# Fitting an antibody Fv to a bacterial DUF433 protein

The site on this bacterial DUF433 domain-containing protein mixes aromatic and aliphatic side chains with hydroxyls, charges of both signs and exposed backbone. A binder has to cover the greasy surface while offering partners to the polar groups it takes out of water.

Target: MKYVHPRYPRITIDPDVCTGKPCIRGIRFPVTSLLAYLSSGMTYEALLTEFPFLEREDILEALSFSSEMLHENFFRFKKQLNNEVFA

Starting Fv: VH: QVQLVQSGAEVKKPGSSVKVSCKASGGNFRLSAISWVRQAPGQGLEWMGGIEPILLDPNYAQKFQGRVTITADESTSTAYMELSSLRSEDTAVYYCARLQFSLVPGPRKVIWGQGTMVTVSS VL: DIQMTQSPSTLSASVGDRVTITCRASQSVYSSLAWYQQKPGKAPKLLIYKASSLQSGVPSRFSGSGSGTEFTLTISSLQPDDFATYYCQQDLFLTSTFGGGTKVEIK

The predicted pose of the binder on its target:
């Protein structure tokens, strides 16, 4: 694995896995896919049934990771509106 | 009833491309994963790649990376697989398969298309 | 890509025999392992999903076991309808690999 955030040990970012998208424990299961299925109304129990490699803690940690990433990106977006270039 | 219907058989020349369609009926197209699997005559099953319609994110087997393009169109509930730079070794039956997700726990739902014969010959 | 090694490649058996087919994964696939049956000219038919769960309509003589890297399909008493080719498939998510297949032939 190429990168694991210290607070989110279940979330991996590896250029060779799903083109570097954040994924669950090095598995080709992106956090974005998990969020998309949750937003469509899949229950935690349905996800755990459909994906036997998945653990409830993976779902919770992915949500926490996503919350932090959205928070960080909000501040970067706010800087961009103030004419700061962000790449 | 959930069904997958694929486009008809094709005969192609080496160096050309083929695009096979897979139309889904029934169920929620966004709550599924579509895979493409081929089988050359007398040979085993070979996974080529797949797509999640909800994110339109394809994933490809390393062997086909660079030659295969998998797409989906939610408005028609149809997935597509395009294979370029065809060779005689690409002669095979091409299947699509759909894993249908449910909102609540339940048995696995996998549906296979009928298969599309693609023949590559001079 | 995860490699799936399936053995044997060909198996000769008689009606009533117990048949065992194995699959080994190059890395853990947890319980994300399916078994398929295929007859000539037909699409594959799902028998077992999640390593050991029997698909609806599949006879109880079929069973699956294993987790991680080693998996087994067992037919407890082979029937005439069971002469076919069998494939394992790892199906973790959006990525998949099939084993090389096992052709079960009449002895």
């Amino acid at each position: 694995m190429k990168y694991v955030h210290p607070r989110y040990p279940r979330i991996t970012i590896d250029p060779d896995v799903c083109t570097g998208k954040p994924c669950i424990r090095g598995i080709r299961f992106p956090v974005t896919s998990l969020l998309a299925y949750l937003s469509s109304g899949m229950t935690y129990e349905a996800l755990l049934t459909e994906f036997p490699f998945l653990e409830r803690e993976d779902i919770l940690e992915a949500l926490s990771f996503s919350s932090e990433m959205l928070h960080e990106n909000f501040f970067r977006f706010k800087k961009q509106l103030n004419n700061e270039v962000f790449a | 009833q959930v069904q997958l219907v694929q486009s008809g058989a094709e005969v192609k020349k080496p160096g050309s491309s083929v695009k096979v369609s897979c139309k889904a009926s029934g169920g929620n197209f966004r709550l599924s994963a579509i895979s493409w699997v081929r089988q050359a005559p007398g040979q085993g099953l070979e996974w080529m790649g797949g797509i999640e319609p909800i994110l339109l994110d394809p994933n490809y087997a390393q062997k086909f990376q660079g030659r295969v393009t998998i797409t989906a169109d939610e408005s028609t509930s149809t997935a597509y697989m395009e294979l370029s730079s065809l060779r005689s070794e690409d002669t095979a039956v091409y299947y699509c398969a759909r894993l249908q997700f449910s909102l609540v726990p339940g048995p696995r739902k996998v549906i296979w298309g009928q298969g599309t014969m693609v023949t590559v010959s001079s | 890509d995860i490699q799936m090694t399936q053995s044997p490649s060909t198996l000769s058996a008689s009606v009533g025999d117990r048949v065992t087919i194995t699959c080994r994964a190059s890395q853990s696939v947890y319980s994300s392992l399916a078994w398929y049956q295929q007859k000539p000219g037909k699409a594959p038919k799902l028998l077992i999903y999640k390593a050991s769960s029997l698909q609806s309509g599949v006879p109880s003589r079929f069973s699956g076991s294993g987790s991680g890297t080693e998996f087994t399909l067992t037919i407890s008493s082979l029937q005439p309808d069971d002469f076919a080719t069998y494939y394992c498939q790892q199906d973790l998510f959006l990525t998949s690999t099939f084993g090389g297949g096992t052709k079960v032939e009449i002895k």

All structures and outcomes here come from computational prediction, and none from an assay. Binder residues are tagged HC (heavy chain) or LC (light chain), untagged residues are the target's, and numbering is sequential along each chain.

## Around the target's Glu50 and Thr43

Predicted affinity following LC S32Y decreases relative to the starting design. In CDR-L1, LC Ser32 only grazes target Pro52 and Phe53. Tyrosine hydrogen-bonds to the Thr49 backbone and rests against Glu50 and Pro52, but LC Lys50 loses Pro52, LC Tyr30 loses Ile27, and HC Arg108 loses its bond to the Glu50 backbone. The ring probably crowds its neighbours, and serine stays.

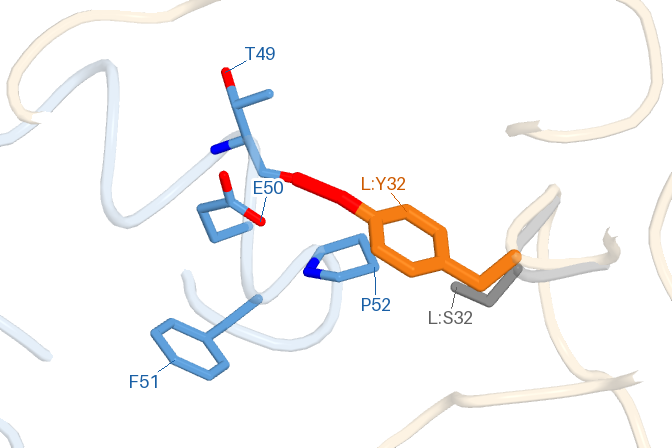
LC S32Y, with the old binder laid onto the new pose, shows the old side chain in gray, the new in orange and target Thr49 to Pro52 in blue. Throughout, dashed lines are the polar contacts of just the one model drawn; the text goes by what most predictions agree on, which may be fewer bonds.

Taken on its own, HC L99R appears to favor binding in the model. HC Leu99, in CDR-H3, hardly reaches target Glu50, whereas arginine forms a salt bridge with its carboxylate and a hydrogen bond to its backbone. This pairing seems to outweigh the loss of HC Arg108's bond to that backbone and of LC Phe93's contact with Phe53. The change is carried forward.

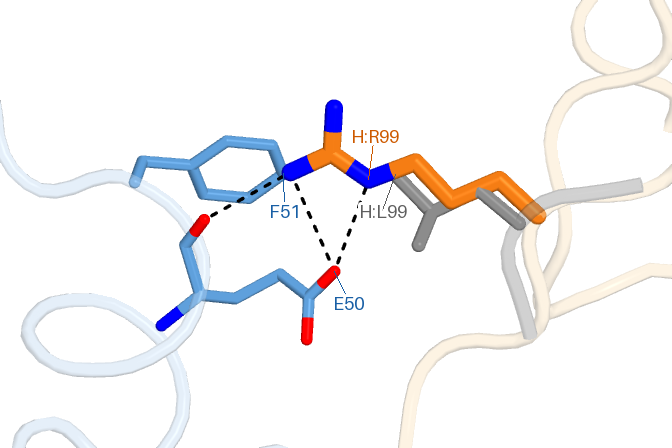
HC L99R is shown beside target Glu50 and Phe51.

The CDR-H3 change HC L103G is predicted to weaken binding sharply. HC Leu103 lies against target Gly41 and Met42 while its backbone hydrogen-bonds to Thr43. Glycine could make those bonds in principle, yet holds no lasting contact, suggesting that a side chain helps keep this backbone in place. Leucine stays.

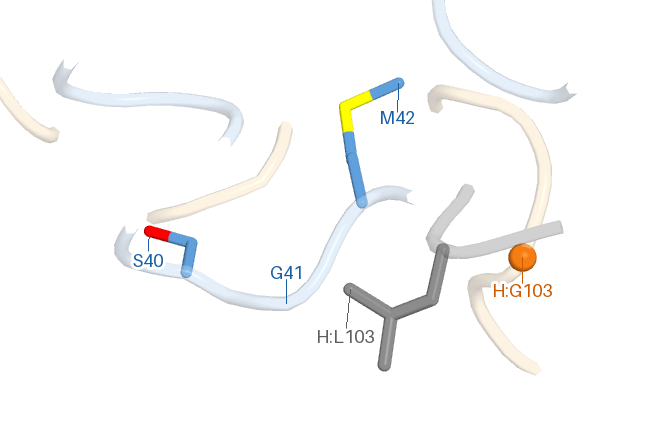
HC L103G is shown with target Ser40, Gly41 and Met42.

## The basic loop and the aromatic patch

Computed affinity following HC D57E decreases against the best design so far. Either acid at this CDR-H2 position pairs with target Lys21. Elsewhere, HC Arg108 loses its salt bridge to Glu50, while the HC Ser102 backbone gains a bond to Glu50, LC Phe93 meets Phe53 and LC Leu94 meets Arg28. The extra methylene may shift the Fv's seating, and aspartate stays.

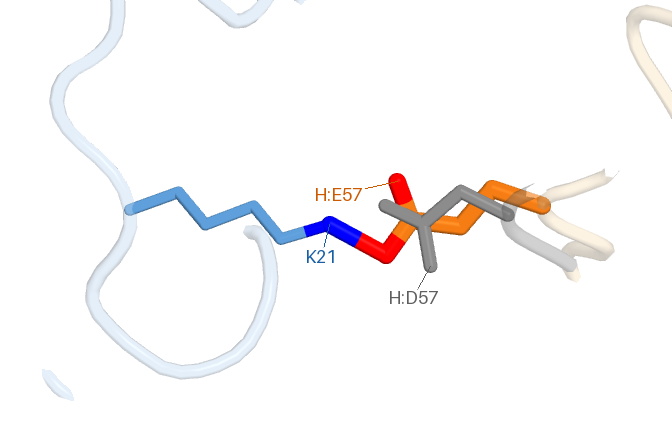
HC D57E is shown beside target Lys21.

By itself, HC F101W appears to disfavor modelled binding. HC Phe101, in CDR-H3, nestles among target Tyr37, Met42, Glu50 and Phe51. Tryptophan keeps these contacts and adds a hydrogen bond to Tyr37, but Glu50 again trades the HC Arg108 salt bridge for the HC Ser102 backbone. The indole may be too bulky, and the mutant is dropped.

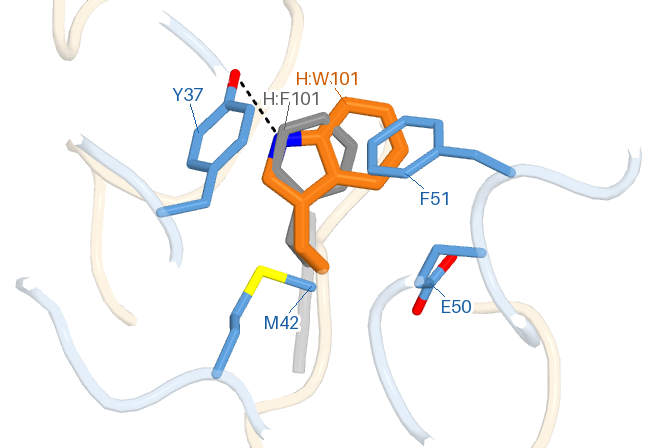
HC F101W is shown among target Tyr37, Met42, Glu50 and Phe51.

The CDR-L3 change LC L94G is expected to weaken binding. Leucine covers target Pro30, whereas glycine only brushes Arg28. HC Glu52 gains packing with Tyr37 and LC Leu92 with Ile27, but the same trade at Glu50 recurs. Lost packing and the broken salt bridge could both contribute, and leucine stays.

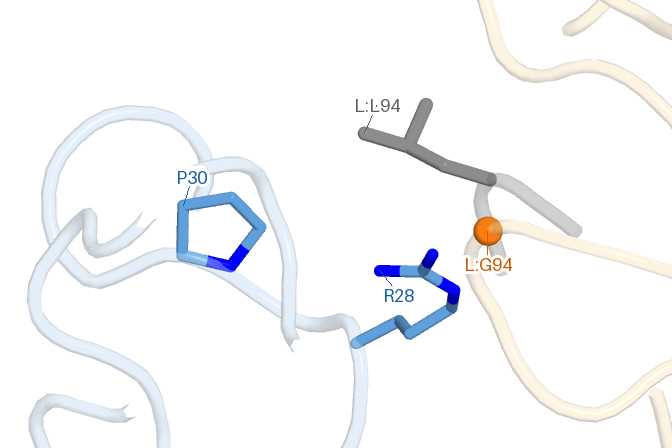
LC L94G is shown with target Arg28 and Pro30.

## CDR-H1 and CDR-H2

Predicted affinity following HC A33I increases over the best design so far. Neither alanine nor isoleucine at this CDR-H1 position touches the target steadily, so contacts do not explain the gain. Better packing within the Fv is one possibility. The change is carried forward.

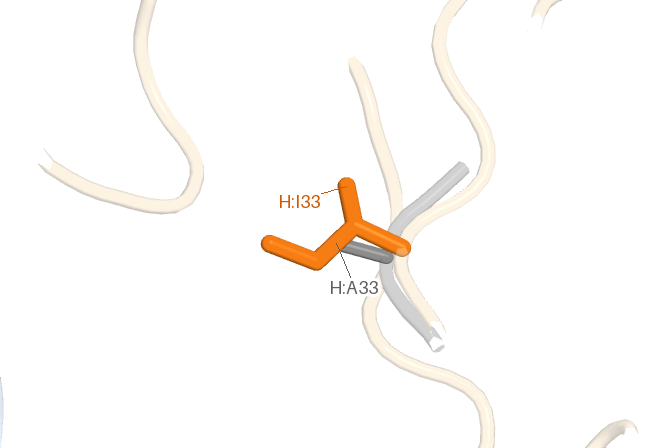
HC A33I is shown with no target residue near enough to draw.

On its own, HC I33F appears binding-neutral in the model. Like isoleucine, the ring has no lasting target contact. LC Leu94 picks up Arg28 and Pro30 as LC Phe93 releases Pro30. The position seems to accept either large hydrophobe, and isoleucine stays.

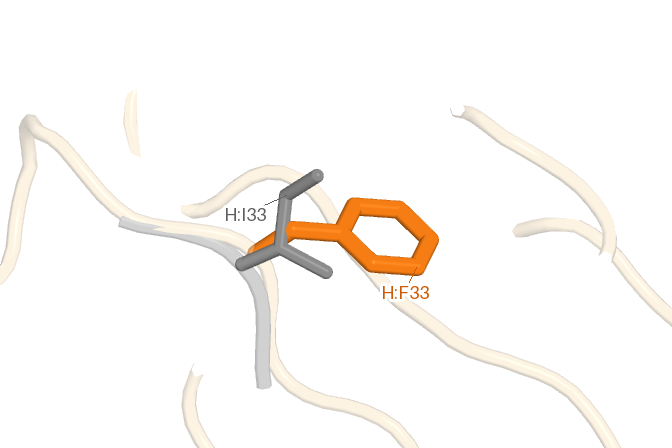
HC I33F is shown with no target residue in range.

The CDR-H2 change HC I54M is predicted to leave binding about as it is. Methionine covers target Ala36 and Tyr37 as isoleucine does, although HC Leu55 loses Thr32. Either nonpolar chain apparently suits this helix face, and isoleucine is retained.

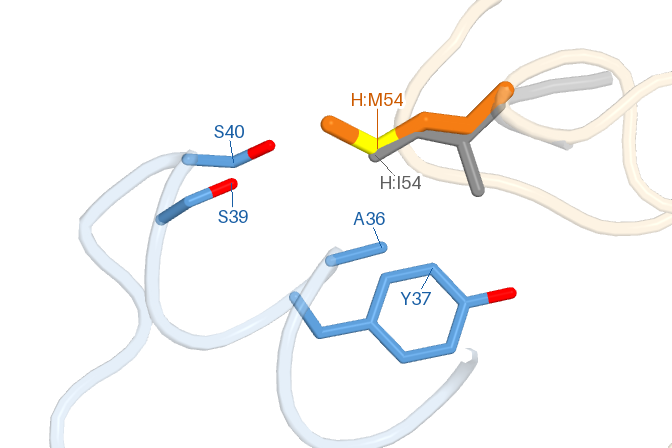
HC I54M is shown with target Ala36, Tyr37, Ser39 and Ser40.

Computed affinity following HC P58T increases over the best design so far. Neither residue contacts the target steadily, but neighbouring HC Asn59 now leans on Arg28. Removing proline's backbone constraint may let CDR-H2 settle closer. The change is carried forward.

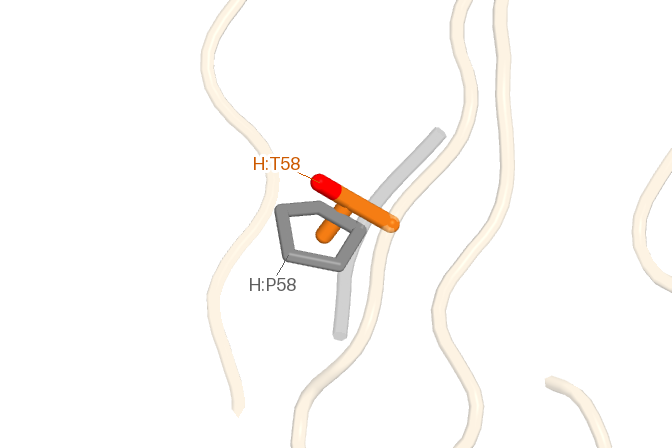
HC P58T is shown with no target residue close enough to include.

## Around the target's Tyr37, Met42 and Phe51

Taken alone, HC F101S appears to disfavor modelled binding strongly. Serine still meets target Met42 and Glu50 but gives up Tyr37 and Phe51, and HC Leu31 loses Ser40. Together with the tryptophan mutant, this suggests a need for a ring of phenylalanine's size. HC Phe101 stays.

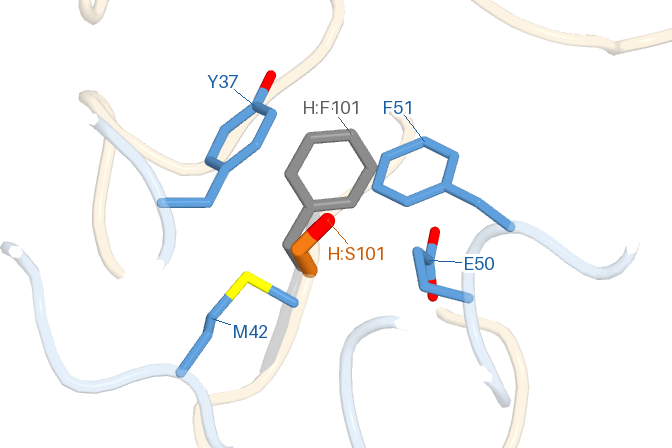
HC F101S is shown among target Tyr37, Met42, Glu50 and Phe51.

The CDR-H1 change HC S32G leaves predicted binding much the same. Both residues merely skim target Tyr37, so the serine hydroxyl probably adds little. HC Leu31 loses Ser40 here too, at no evident cost. Serine is retained.

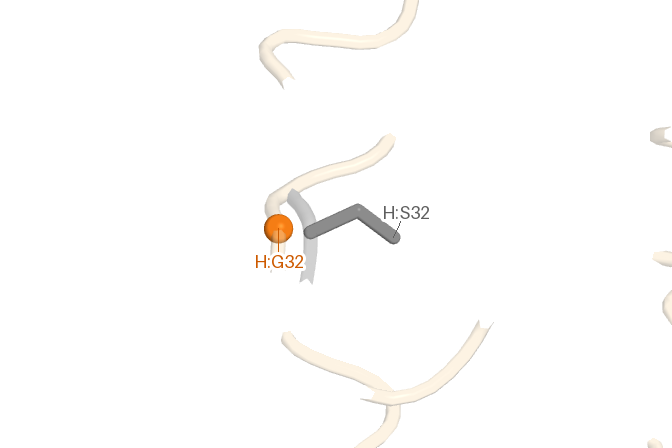
HC S32G is shown with no target residue near enough to draw.

Computed affinity following LC L92G is roughly maintained against the best design so far. In CDR-L3, leucine rests on target Phe53, while glycine only grazes Phe51 and Phe53. That packing seems dispensable, though the change is not kept.

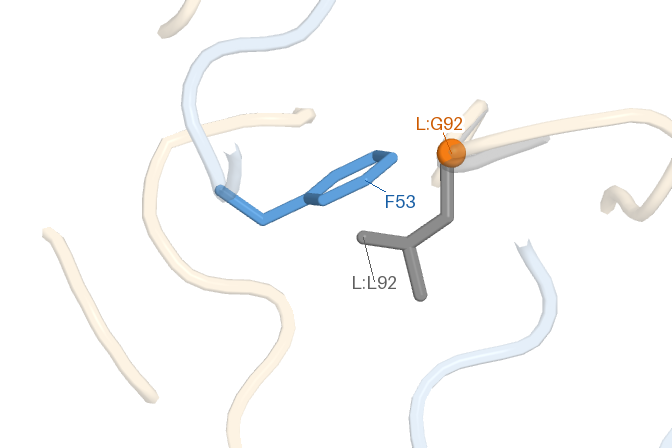
LC L92G is shown beside target Phe53.

By itself, HC E52Y appears to disfavor binding heavily in the model. The CDR-H2 glutamate hydrogen-bonds to target Ser33 and Tyr37, whereas tyrosine scarcely touches Tyr37. HC Asp57 takes up a bond to Ser33 and LC Phe93 reaches Ile27, but LC Ser31 loses Pro52, LC Lys50 loses the Thr49 backbone, and Glu50 again swaps HC Arg108 for HC Ser102. A bulky phenol probably cannot replace a compact carboxylate between hydroxyls, and glutamate stays.

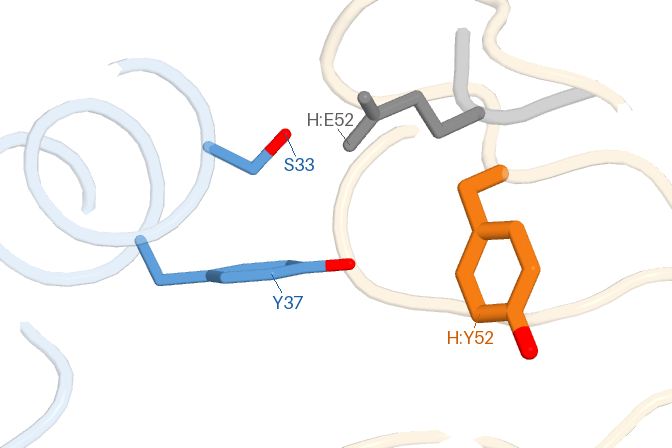
HC E52Y is shown with target Ser33 and Tyr37.

The CDR-L3 change LC F93P is predicted to weaken binding. Phenylalanine spans target Phe29, Pro30, Ser33, Tyr37 and Phe51, while proline reaches only Phe29, Phe51 and Phe53. Ser33 also loses HC Glu52 and HC Leu55, and Pro52 loses LC Ser31. Proline is likely too small or too restrictive for the loop, and the mutant is dropped.

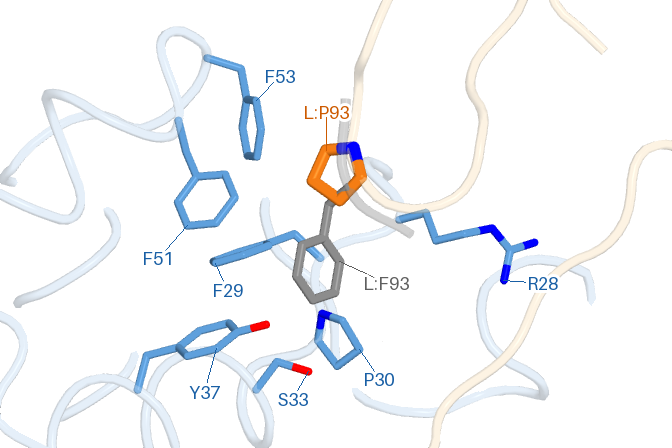
LC F93P is shown with target residues including Phe29, Pro30, Tyr37, Phe51 and Phe53.

Predicted affinity following HC L103Y holds about level with the best design so far. Tyrosine lies on target Ser40 and Gly41 where leucine covers Gly41 and Met42, and the backbone bonds to Thr43 survive. Set beside the glycine mutant, this suggests that supporting those bonds matters more than exact side-chain shape. Leucine is retained.

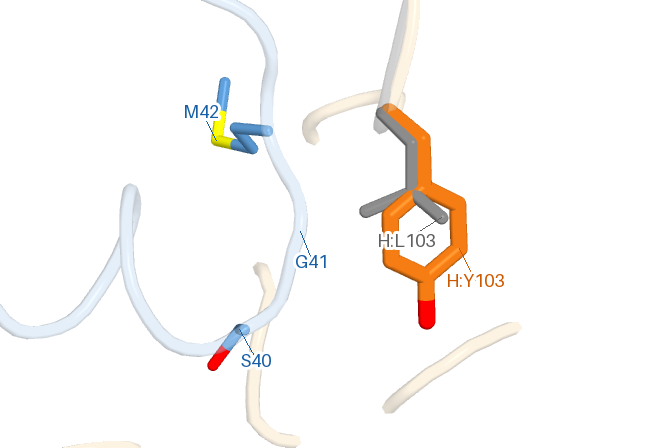
HC L103Y is shown with target Ser40, Gly41 and Met42.

Taken on its own, LC F93W appears neutral for modelled binding. Tryptophan keeps target Phe29, Pro30, Ser33 and Phe51, adds Arg28, and replaces packing against Tyr37 with a hydrogen bond, while HC Leu55 loses Ser33. There seems to be room for either ring, and phenylalanine stays.

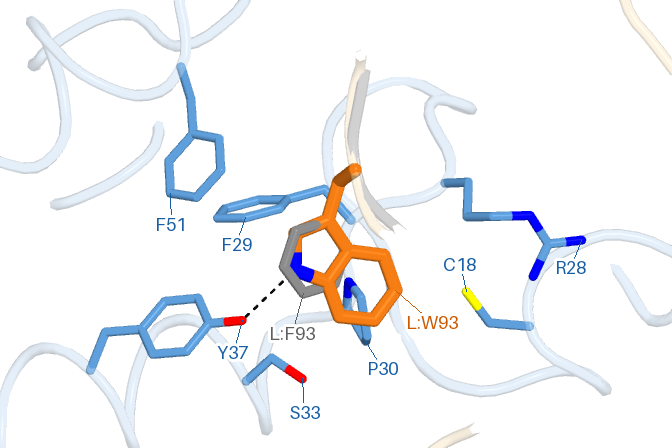
LC F93W is shown with target residues including Arg28, Phe29, Pro30, Tyr37 and Phe51.

## The whole interface

The best design overall carries HC A33I/P58T/L99R. It is predicted to bind far better than the start, and its interface is modelled with confidence.

Final Fv: VH: QVQLVQSGAEVKKPGSSVKVSCKASGGNFRLSIISWVRQAPGQGLEWMGGIEPILLDTNYAQKFQGRVTITADESTSTAYMELSSLRSEDTAVYYCARRQFSLVPGPRKVIWGQGTMVTVSS VL: DIQMTQSPSTLSASVGDRVTITCRASQSVYSSLAWYQQKPGKAPKLLIYKASSLQSGVPSRFSGSGSGTEFTLTISSLQPDDFATYYCQQDLFLTSTFGGGTKVEIK

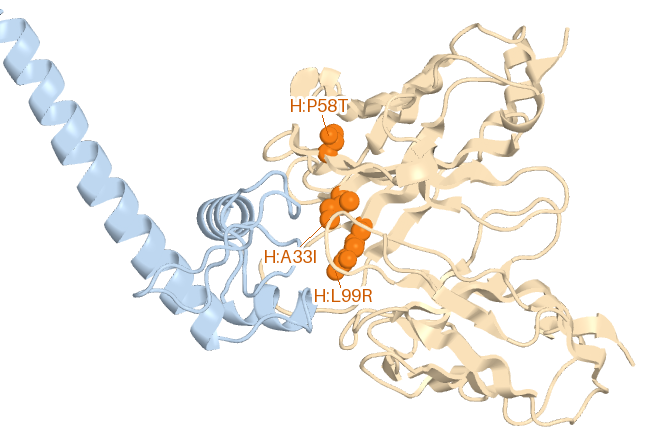
The final complex shows the target in pale blue, the binder in pale orange and the changed side chains as orange spheres.

The predictions favor aromatic cover for target Tyr37 and Phe51, with phenylalanine at HC 101 and phenylalanine or tryptophan at LC 93. Around these rings, they favor HC Glu52 for the Ser33 and Tyr37 hydroxyls, the short HC Asp57 for Lys21, and HC Arg99 alongside HC Arg108 for Glu50. Leucine or tyrosine at HC 103 preserves the backbone pairing with Thr43. Away from direct contact, a large hydrophobe at HC 33 and threonine at HC 58 are preferred.

They argue against glycine at HC 103 or LC 94, proline at LC 93, serine or tryptophan at HC 101, and tyrosine at HC 52 or LC 32. New contacts need weighing against those they displace: every mutant that loses the salt bridge from HC Arg108 to target Glu50 is predicted to bind worse, although none isolates that loss as the cause.